Q: How can a small helical binder grip a site made mostly of loops, where greasy side chains lie among arginines that need water or a polar partner? The site belongs to a Catovirus protein with an alpha/beta hydrolase fold and a serine hydrolase FSH domain.

The target sequence is: MKILCIHGFRSSGDILCKSLDSLQKKLKKDNIYFDCITSPTHYIKTNDETSDFQDNKYYQWWSTSRENLFYERTYDSIYESIEYIYNMYQNDNYDGILGYSQGSVLTQIILYLQEHSNLFEQKYHKFKFNFKFGILACTFNITDNVLKDIYSHKLSVPILNIYGSNDELVPFEISKSFSDKCINIMNFEHRGKHYVPTTLDMKNILISFVQKVKGATEKIENIKI

The starting binder, 93 residues long, is: MMSRKEMIEEVKEILGEYLREAVKENVPVDVEIIMEIYDALDELYESGNPEYLEEAKKLIREIKKNASKKGDKKAEKLMKKMLDILEEYEKNS

Here is the predicted structure of the unmutated complex.
């Protein structure tokens, strides 16, 4: 089972996968693999526009337009980010998707596009994702002025929703509230902060979640006879 | 007179109070602006570059302006308190 992993703001696929190394080692015998993708969009510091060299090891999936109005946001480059992930998805066989922080919000968008493509502009309809499950870590709400309207609908794909009760960046209540948008959800609250836990409990929850997803898939395939 | 570290720690504490109050009162929070403020403060701490101080003030003013527009006096007061600390630090730098 292969999971496509989406890093957070000011991060990279390498940073995310390195943070998952301990968990990946614990999953070695369970045939569960993390495959982390790096955004094609560099994180650009607003104050470094005159720099002649870029020692920029950090990436993002979108930036927020600074031109305007509180809480009226546009996710710059969101189409290109989805297209890039779709190209990666087409070139391999992924069973699930995992998103961390900003990457978890992008994961929400992708799963909504998968289930409710009619809520999206026509240009997105060529992206035919079919992930069997999603994992969200430290998730928060879509704030793009157009995309946030997809919240009028619920997700039916199995979701594992992970959050830390001591998260100082994303209050756990925000991450937990995403459950209201899901028909099939498993929540995992840990006592930590803004990270994906790599503990034995995290391993056990992930294995339990994946087994539940496999059991449901096998029942559906047996009915198709 | 506050050191750069002490100023940033105090501003982060007030930002945490804002988040806790918003959650308690079920007031929507723009998490992306909050992350941008934290990032600007961390860059200011590490580099001392006043451009990051100006960026943090700009973002906090955006939250304050929205709080004022919505009549959220608690949030407005917390944003003003953070701005006062940042501006006092700027004067003494």
């Amino acid at each position: 089972m292969k999971i496509l992993c989406i890093h957070g703001f000011r991060s990279s696929g390498d940073i995310l996968c390195k943070s998952l190394d301990s968990l990946q080692k614990k999953l070695k015998k369970d045939n569960i693999y993390f495959d982390c993708i790096t955004s094609p969009t560099h994180y650009i510091k607003t104050n470094d526009e005159t720099s002649d060299f870029q020692d920029n090891k950090y990436y993002q999936w979108w930036s927020t337009s600074r031109e305007n109005l509180f809480y009226e946001r546009t996710y710059d480059s969101i189409y290109e980010s989805i297209e890039y992930i779709y190209n990666m998805y087409q070139n391999d066989n992924y069973d699930g998707i995992l998103g961390y922080s900003q990457g978890s919000v992008l994961t929400q968008i992708i799963l909504y596009l998968q289930e409710h493509s009619n809520l999206f502009e026509q240009k997105y309809h060529k992206f035919k994702f079919n992930f069997k499950f999603g994992i969200l870590a430290c998730t928060f709400n879509i704030t793009d002025n157009v995309l946030k309207d997809i919240y009028s609908h619920k997700l039916s794909v199995p979701i594992l929703n992970i959050y830390g009760s001591n998260d100082e960046l994303v209050p756990f209540e925000i991450s937990k509230s995403f459950s209201d948008k899901c028909i099939n959800i498993m929540n995992f609250e840990h006592r930590g902060k803004h990270y994906v836990p790599t503990t034995l409990d995290m391993k056990n929850i992930l294995i339990s979640f994946v087994q539940k997803v496999k059991g449901a898939t096998e029942k559906i395939e047996n009915i198709k006879i | 007179m506050m050191s750069r570290k002490e100023m940033i720690e105090e501003v982060k504490e007030i930002l945490g109070e804002y988040l806790r109050e918003a959650v308690k009162e079920n007031v929507p929070v723009d998490v992306e602006i909050i992350m941008e403020i934290y990032d600007a403060l961390d860059e200011l701490y590490e580099s001392g570059n006043p451009e990051y101080l100006e960026e943090a003030k700009k973002l906090i003013r955006e939250i304050k302006k929205n709080a004022s527009k919505k009549g959220d006096k608690k949030a407005e007061k917390l944003m003003k308190k953070m701005l006062d600390i940042l501006e006092e630090y700027e004067k003494n730098s």

A: It has to accommodate both kinds of chemistry. At the start, the binder's second helix sets nonpolar side chains against target F140 and L169, and acidic ones against target R10, K45 and R73. Helix 1 rests on target P171, and helix 3 reaches target F70 and Y71. All structures and binding effects here come from computation rather than measurement.

Q: With that as the parent sequence, what does N66Q in helix 3 do?

A: Predicted binding is essentially unchanged. The longer amide keeps target F70 but leaves Y71, while other contacts come and go. The parent sequence stays, as it does whenever a step brings no improvement.

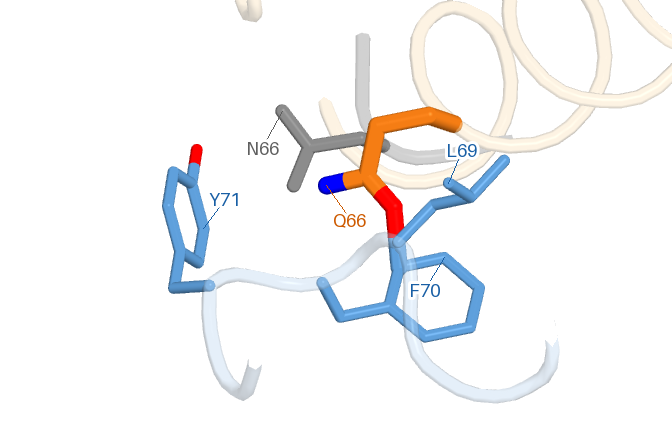
N66Q beside target L69, F70 and Y71, with the old side chain gray, the new one orange and target residues blue. Throughout, dashed lines are the polar contacts of just the one model drawn; a bond that most other predictions lack is treated as absent in the text.

Q: What about M35I in helix 2?

A: It improves predicted binding and is carried forward. Methionine touches target F140, whereas isoleucine also meets F9 and L169 as the binder shifts position. The compact, branched side chain may fit this hydrophobic patch more snugly.

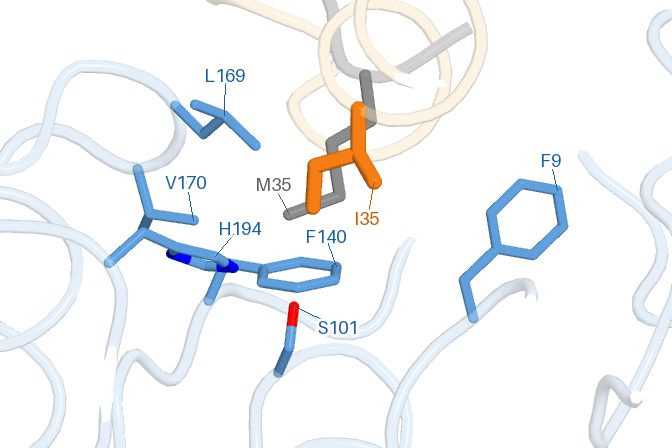
M35I among target F9, F140, L169 and V170.

Q: And K64G in helix 3?

A: Predicted binding stays about the same. Neither lysine nor glycine makes lasting contact with the target.

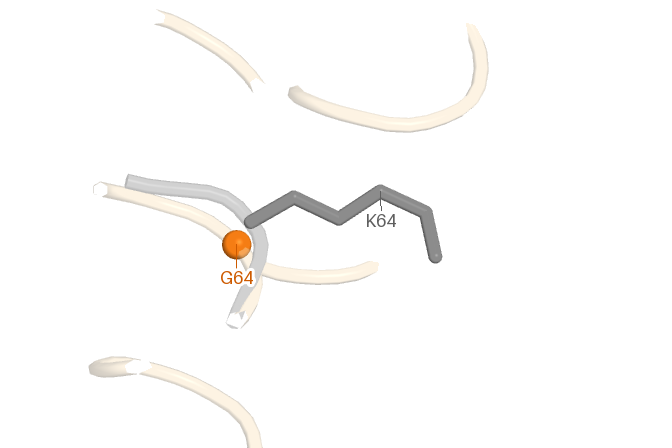
K64G, with no target residue near enough to draw.

Q: How does E36D in helix 2 fare?

A: Predicted binding is greatly reduced. Both acids form a salt bridge with target R66 in the current pose, but aspartate, one methylene shorter, loses the packing against target F9. That suggests nonpolar reach matters here, and charge alone is insufficient.

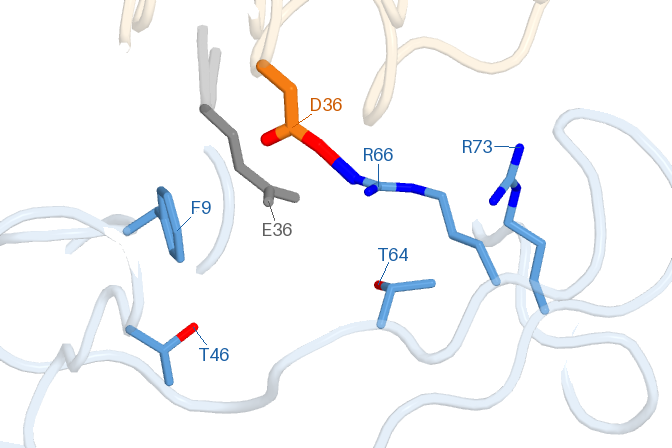
E36D near target F9, R66 and R73.

Q: What follows from Y38H, further along that helix?

A: Predicted binding is improved, and histidine joins the parent sequence. Either ring lies against target L169, so the direct contact hardly explains the gain. Binder I34 now meets L169 too, which may contribute, although binder E32 loses its packing against target Y75.

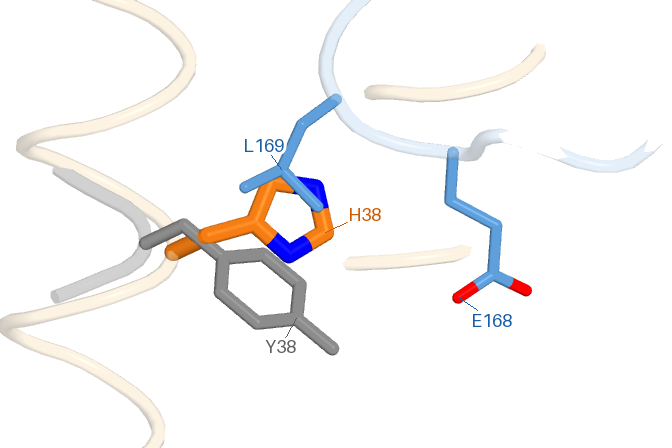
Y38H beside target E168 and L169.

Q: What if that neighbor takes the mutation I34L?

A: This sharply reduces predicted binding. Leucine only grazes target L169, binder I35 loses its hold on the same residue, and packing against target R10 and K45 also slips. The side chains are isomers, so the fit probably depends on where they branch.

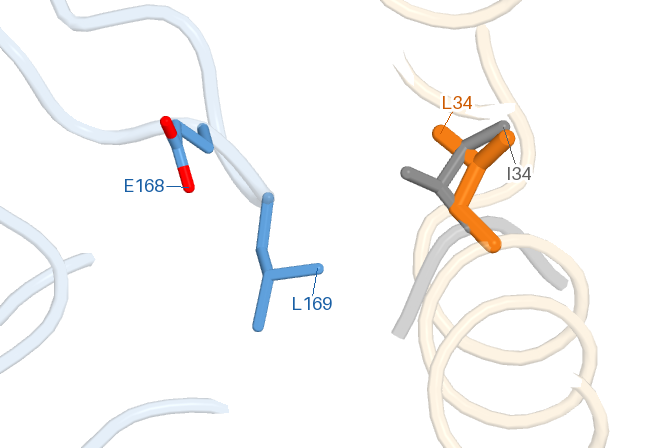
I34L beside target E168 and L169.

Q: What does V29I+E36M do, in helix 2 and the loop before it?

A: The pair improves predicted binding, and both are kept. Binder I29 reaches target I174, where valine had no stable partner. Binder M36 gives up the salt bridge to target R66 but still lies against F9, consistent with packing mattering more than charge there. Neither mutation can be credited separately.

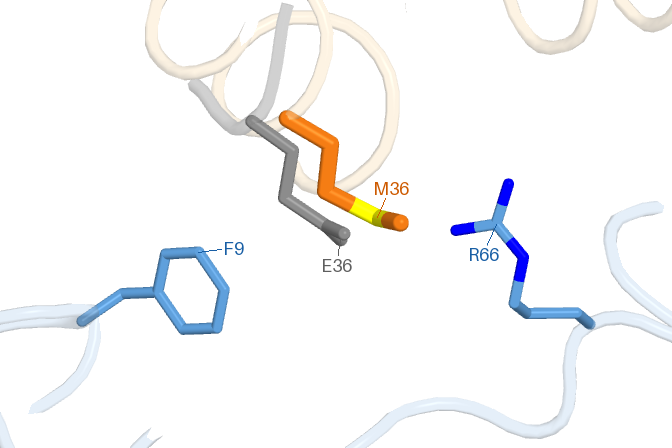
E36M near target F9 and R66.

Q: And D30F+E51K, in that loop and helix 3?

A: Predicted binding is reduced. Phenylalanine keeps the contact with target F70 but cannot replace aspartate's salt bridge to R73. Lysine removes an acid from beside target D48, yet loses the contact with N47, and binder E43 stops packing against target R10. The lost bridge is a plausible cause, though it is not isolated.

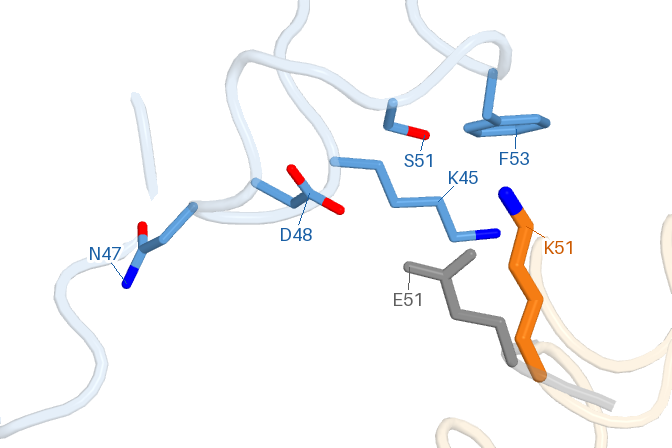
E51K near target K45, N47 and D48.

Q: How about I29Y+E32D, in the loop and helix 2?

A: A large reduction in predicted binding follows. Tyrosine keeps target I174 and adds P171. Aspartate, however, retains only the hydrogen bond to target T64, losing glutamate's bonds to W62 and Y75, its salt bridge to R73 and its packing. Binder I35 also leaves target L169, and binder H38 loses a hydrogen bond to the target's E168 backbone. The shorter acid probably cannot span its polar partners, though the bulky tyrosine may share the blame.

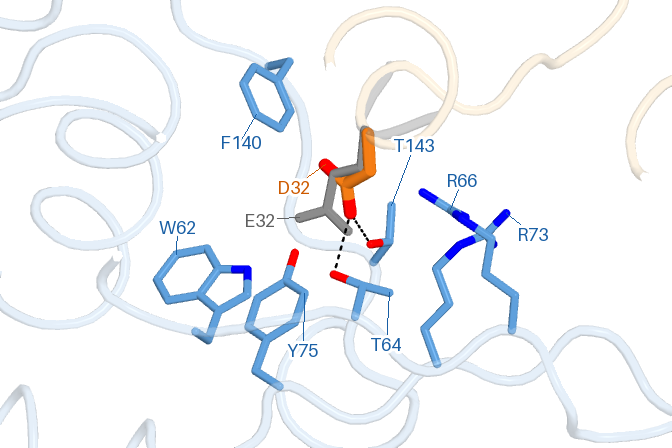
E32D among target W62, T64, R73, Y75 and F140.

Q: What comes of E43L+K58E, in helices 2 and 3?

A: There is no real change in predicted binding. Leucine gives up a salt bridge to target R10 while packing against the target's R10 and Y43. Binder position 58 turns a likely repulsion from target R66 into a salt bridge. The effects may cancel, or both may be small.

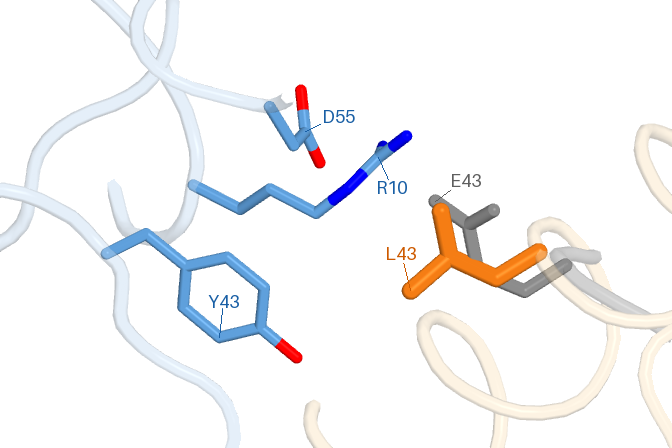
E43L near target R10, Y43 and D55.

Q: What does L19A do in helix 1?

A: It reduces predicted binding. Leucine covers target P171, which alanine scarcely reaches. Binder I29 picks up contact with that proline, apparently without making up the loss.

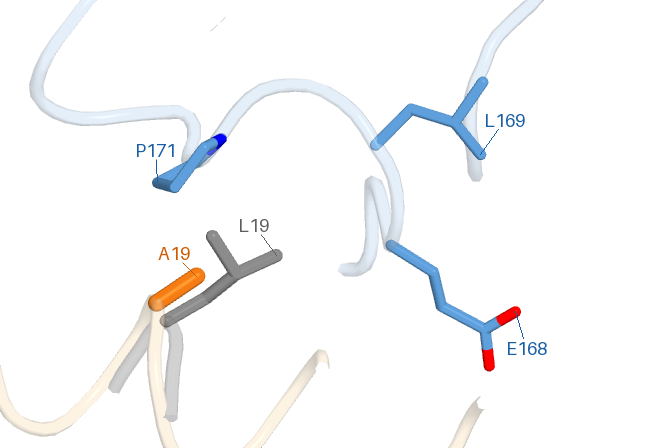
L19A near target E168, L169 and P171.

Q: And Y52F in helix 3?

A: Predicted binding is effectively unchanged. Both rings rest against target K45, so the hydroxyl seems dispensable.

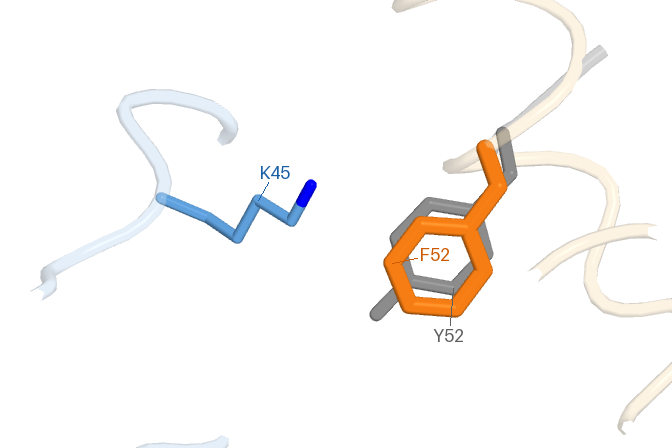
Y52F beside target K45.

Q: What about L59K+E62M in the same helix?

A: This step leaves predicted binding about level. The original residues only skim the target. Lysine finds no lasting partner, methionine meets target N68, and binder E32 loses its hydrogen bond to target T64.

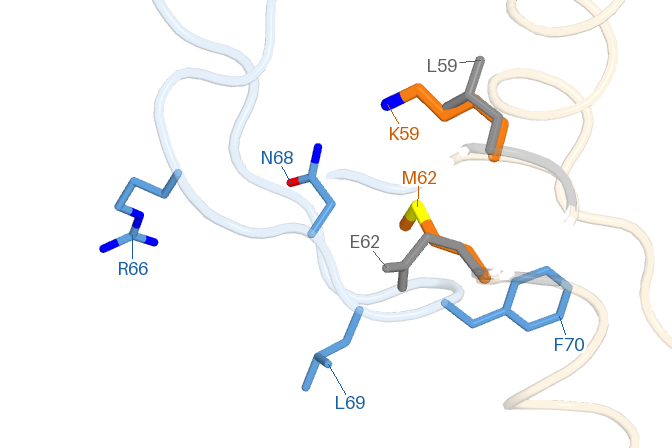
L59K+E62M near target R66, N68, L69 and F70.

Q: How does V31A, early in helix 2, turn out?

A: Predicted binding holds roughly steady. Alanine still touches target F140 and V170, as valine does, so a small side chain appears sufficient.

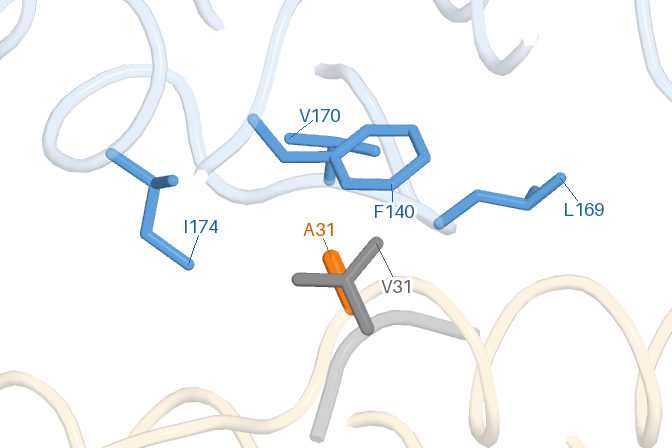
V31A among target F140, L169, V170 and I174.

Q: What happens with E43L+E51A, in helices 2 and 3?

A: Predicted binding is about unchanged. Leucine stays against target R10 without the salt bridge, while alanine gives up target N47 and removes the like charge near D48. Neither binder acid looks essential, although opposing effects could be hidden.

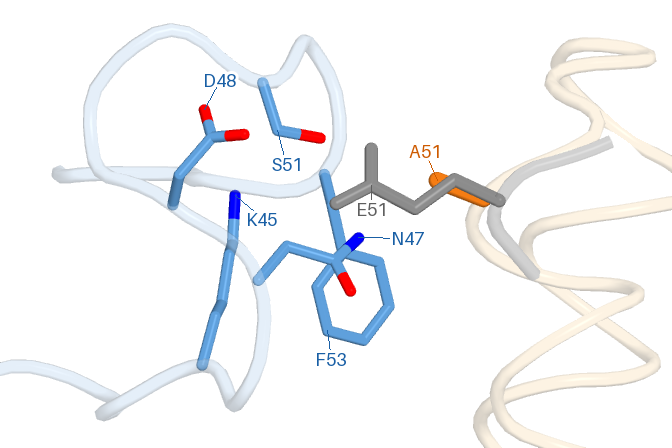
E51A near target N47, D48 and S51.

Q: And E62A in helix 3?

A: It makes little difference to predicted binding. Glutamate only brushes target F70, and alanine is similarly marginal beside L69 and F70.

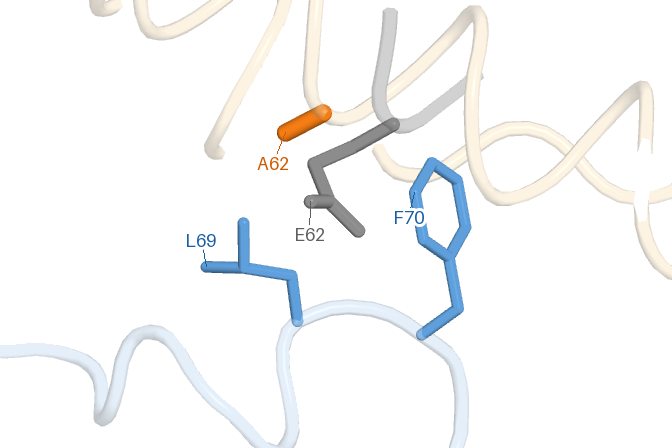
E62A near target L69 and F70.

Q: What does V31Y+M36Q do in helix 2?

A: Together they reduce predicted binding. Tyrosine adds target P171 and I174 to valine's contacts, but the binder shifts and its I29 loses I174. Glutamine still touches target F9, with a more polar side chain than methionine. Crowding by the ring or a poorer match to F9 could each be responsible.

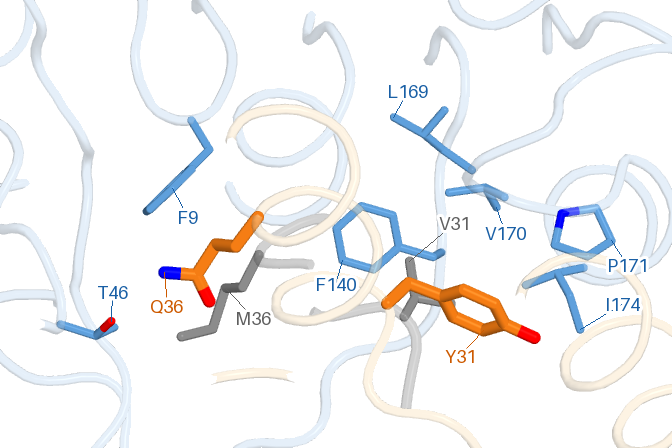
V31Y+M36Q among target F9, F140, V170, P171 and I174.

Q: What about E55Q in helix 3?

A: Predicted binding is practically unchanged. Glutamine loses a hydrogen bond to target N47 and a salt bridge to target R66, and only grazes the target's Y43 and T46. The contacts do not explain why this costs so little, though water may compensate.

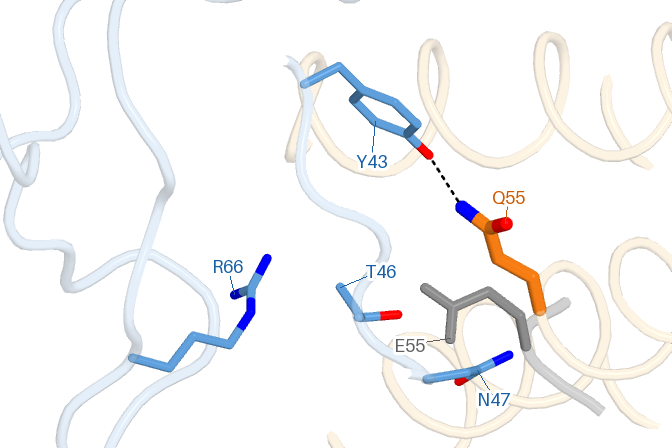
E55Q near target Y43, T46, N47 and R66.

Q: Which design comes out best overall?

A: The one carrying V29I+M35I+E36M+Y38H. Its predicted binding is greatly improved over the start, and its interface is modelled with confidence.

Its sequence is: MMSRKEMIEEVKEILGEYLREAVKENVPIDVEIIIMIHDALDELYESGNPEYLEEAKKLIREIKKNASKKGDKKAEKLMKKMLDILEEYEKNS

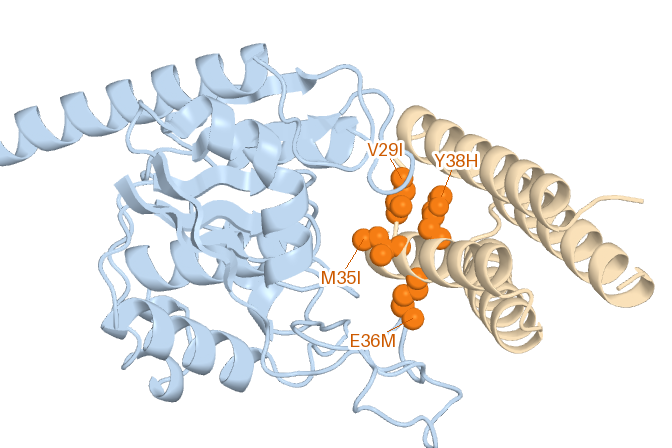
The final complex, with the target pale blue, the binder pale orange and side chains that differ from the start as orange spheres.

Q: So what does this target want from a binder?

A: The predictions favor a closely fitted nonpolar face on helix 2: isoleucines at binder positions 34 and 35 against the target's L169 and F140 patch, and a side chain such as methionine at 36 that reaches target F9. Histidine is preferred to tyrosine at 38. Alongside, binder L19 covers target P171, and binder I29, introduced together with M36, covers target I174.

The favored polar residues are binder E32, long enough to link target W62, T64, R73 and Y75, and binder D30, which also pairs with R73. The evidence for both comes from paired mutations. Most changes tried in helix 3 matter little, and binder position 31 accepts valine or alanine.

The predictions argue against shortening binder residues 19 or 36 and against moving the branch at 34. Less certainly, they disfavor shortening 32, removing the acid at 30, or combining a large ring at 31 with a polar residue at 36. Shape and reach appear to matter more here than simply adding contacts or salt bridges.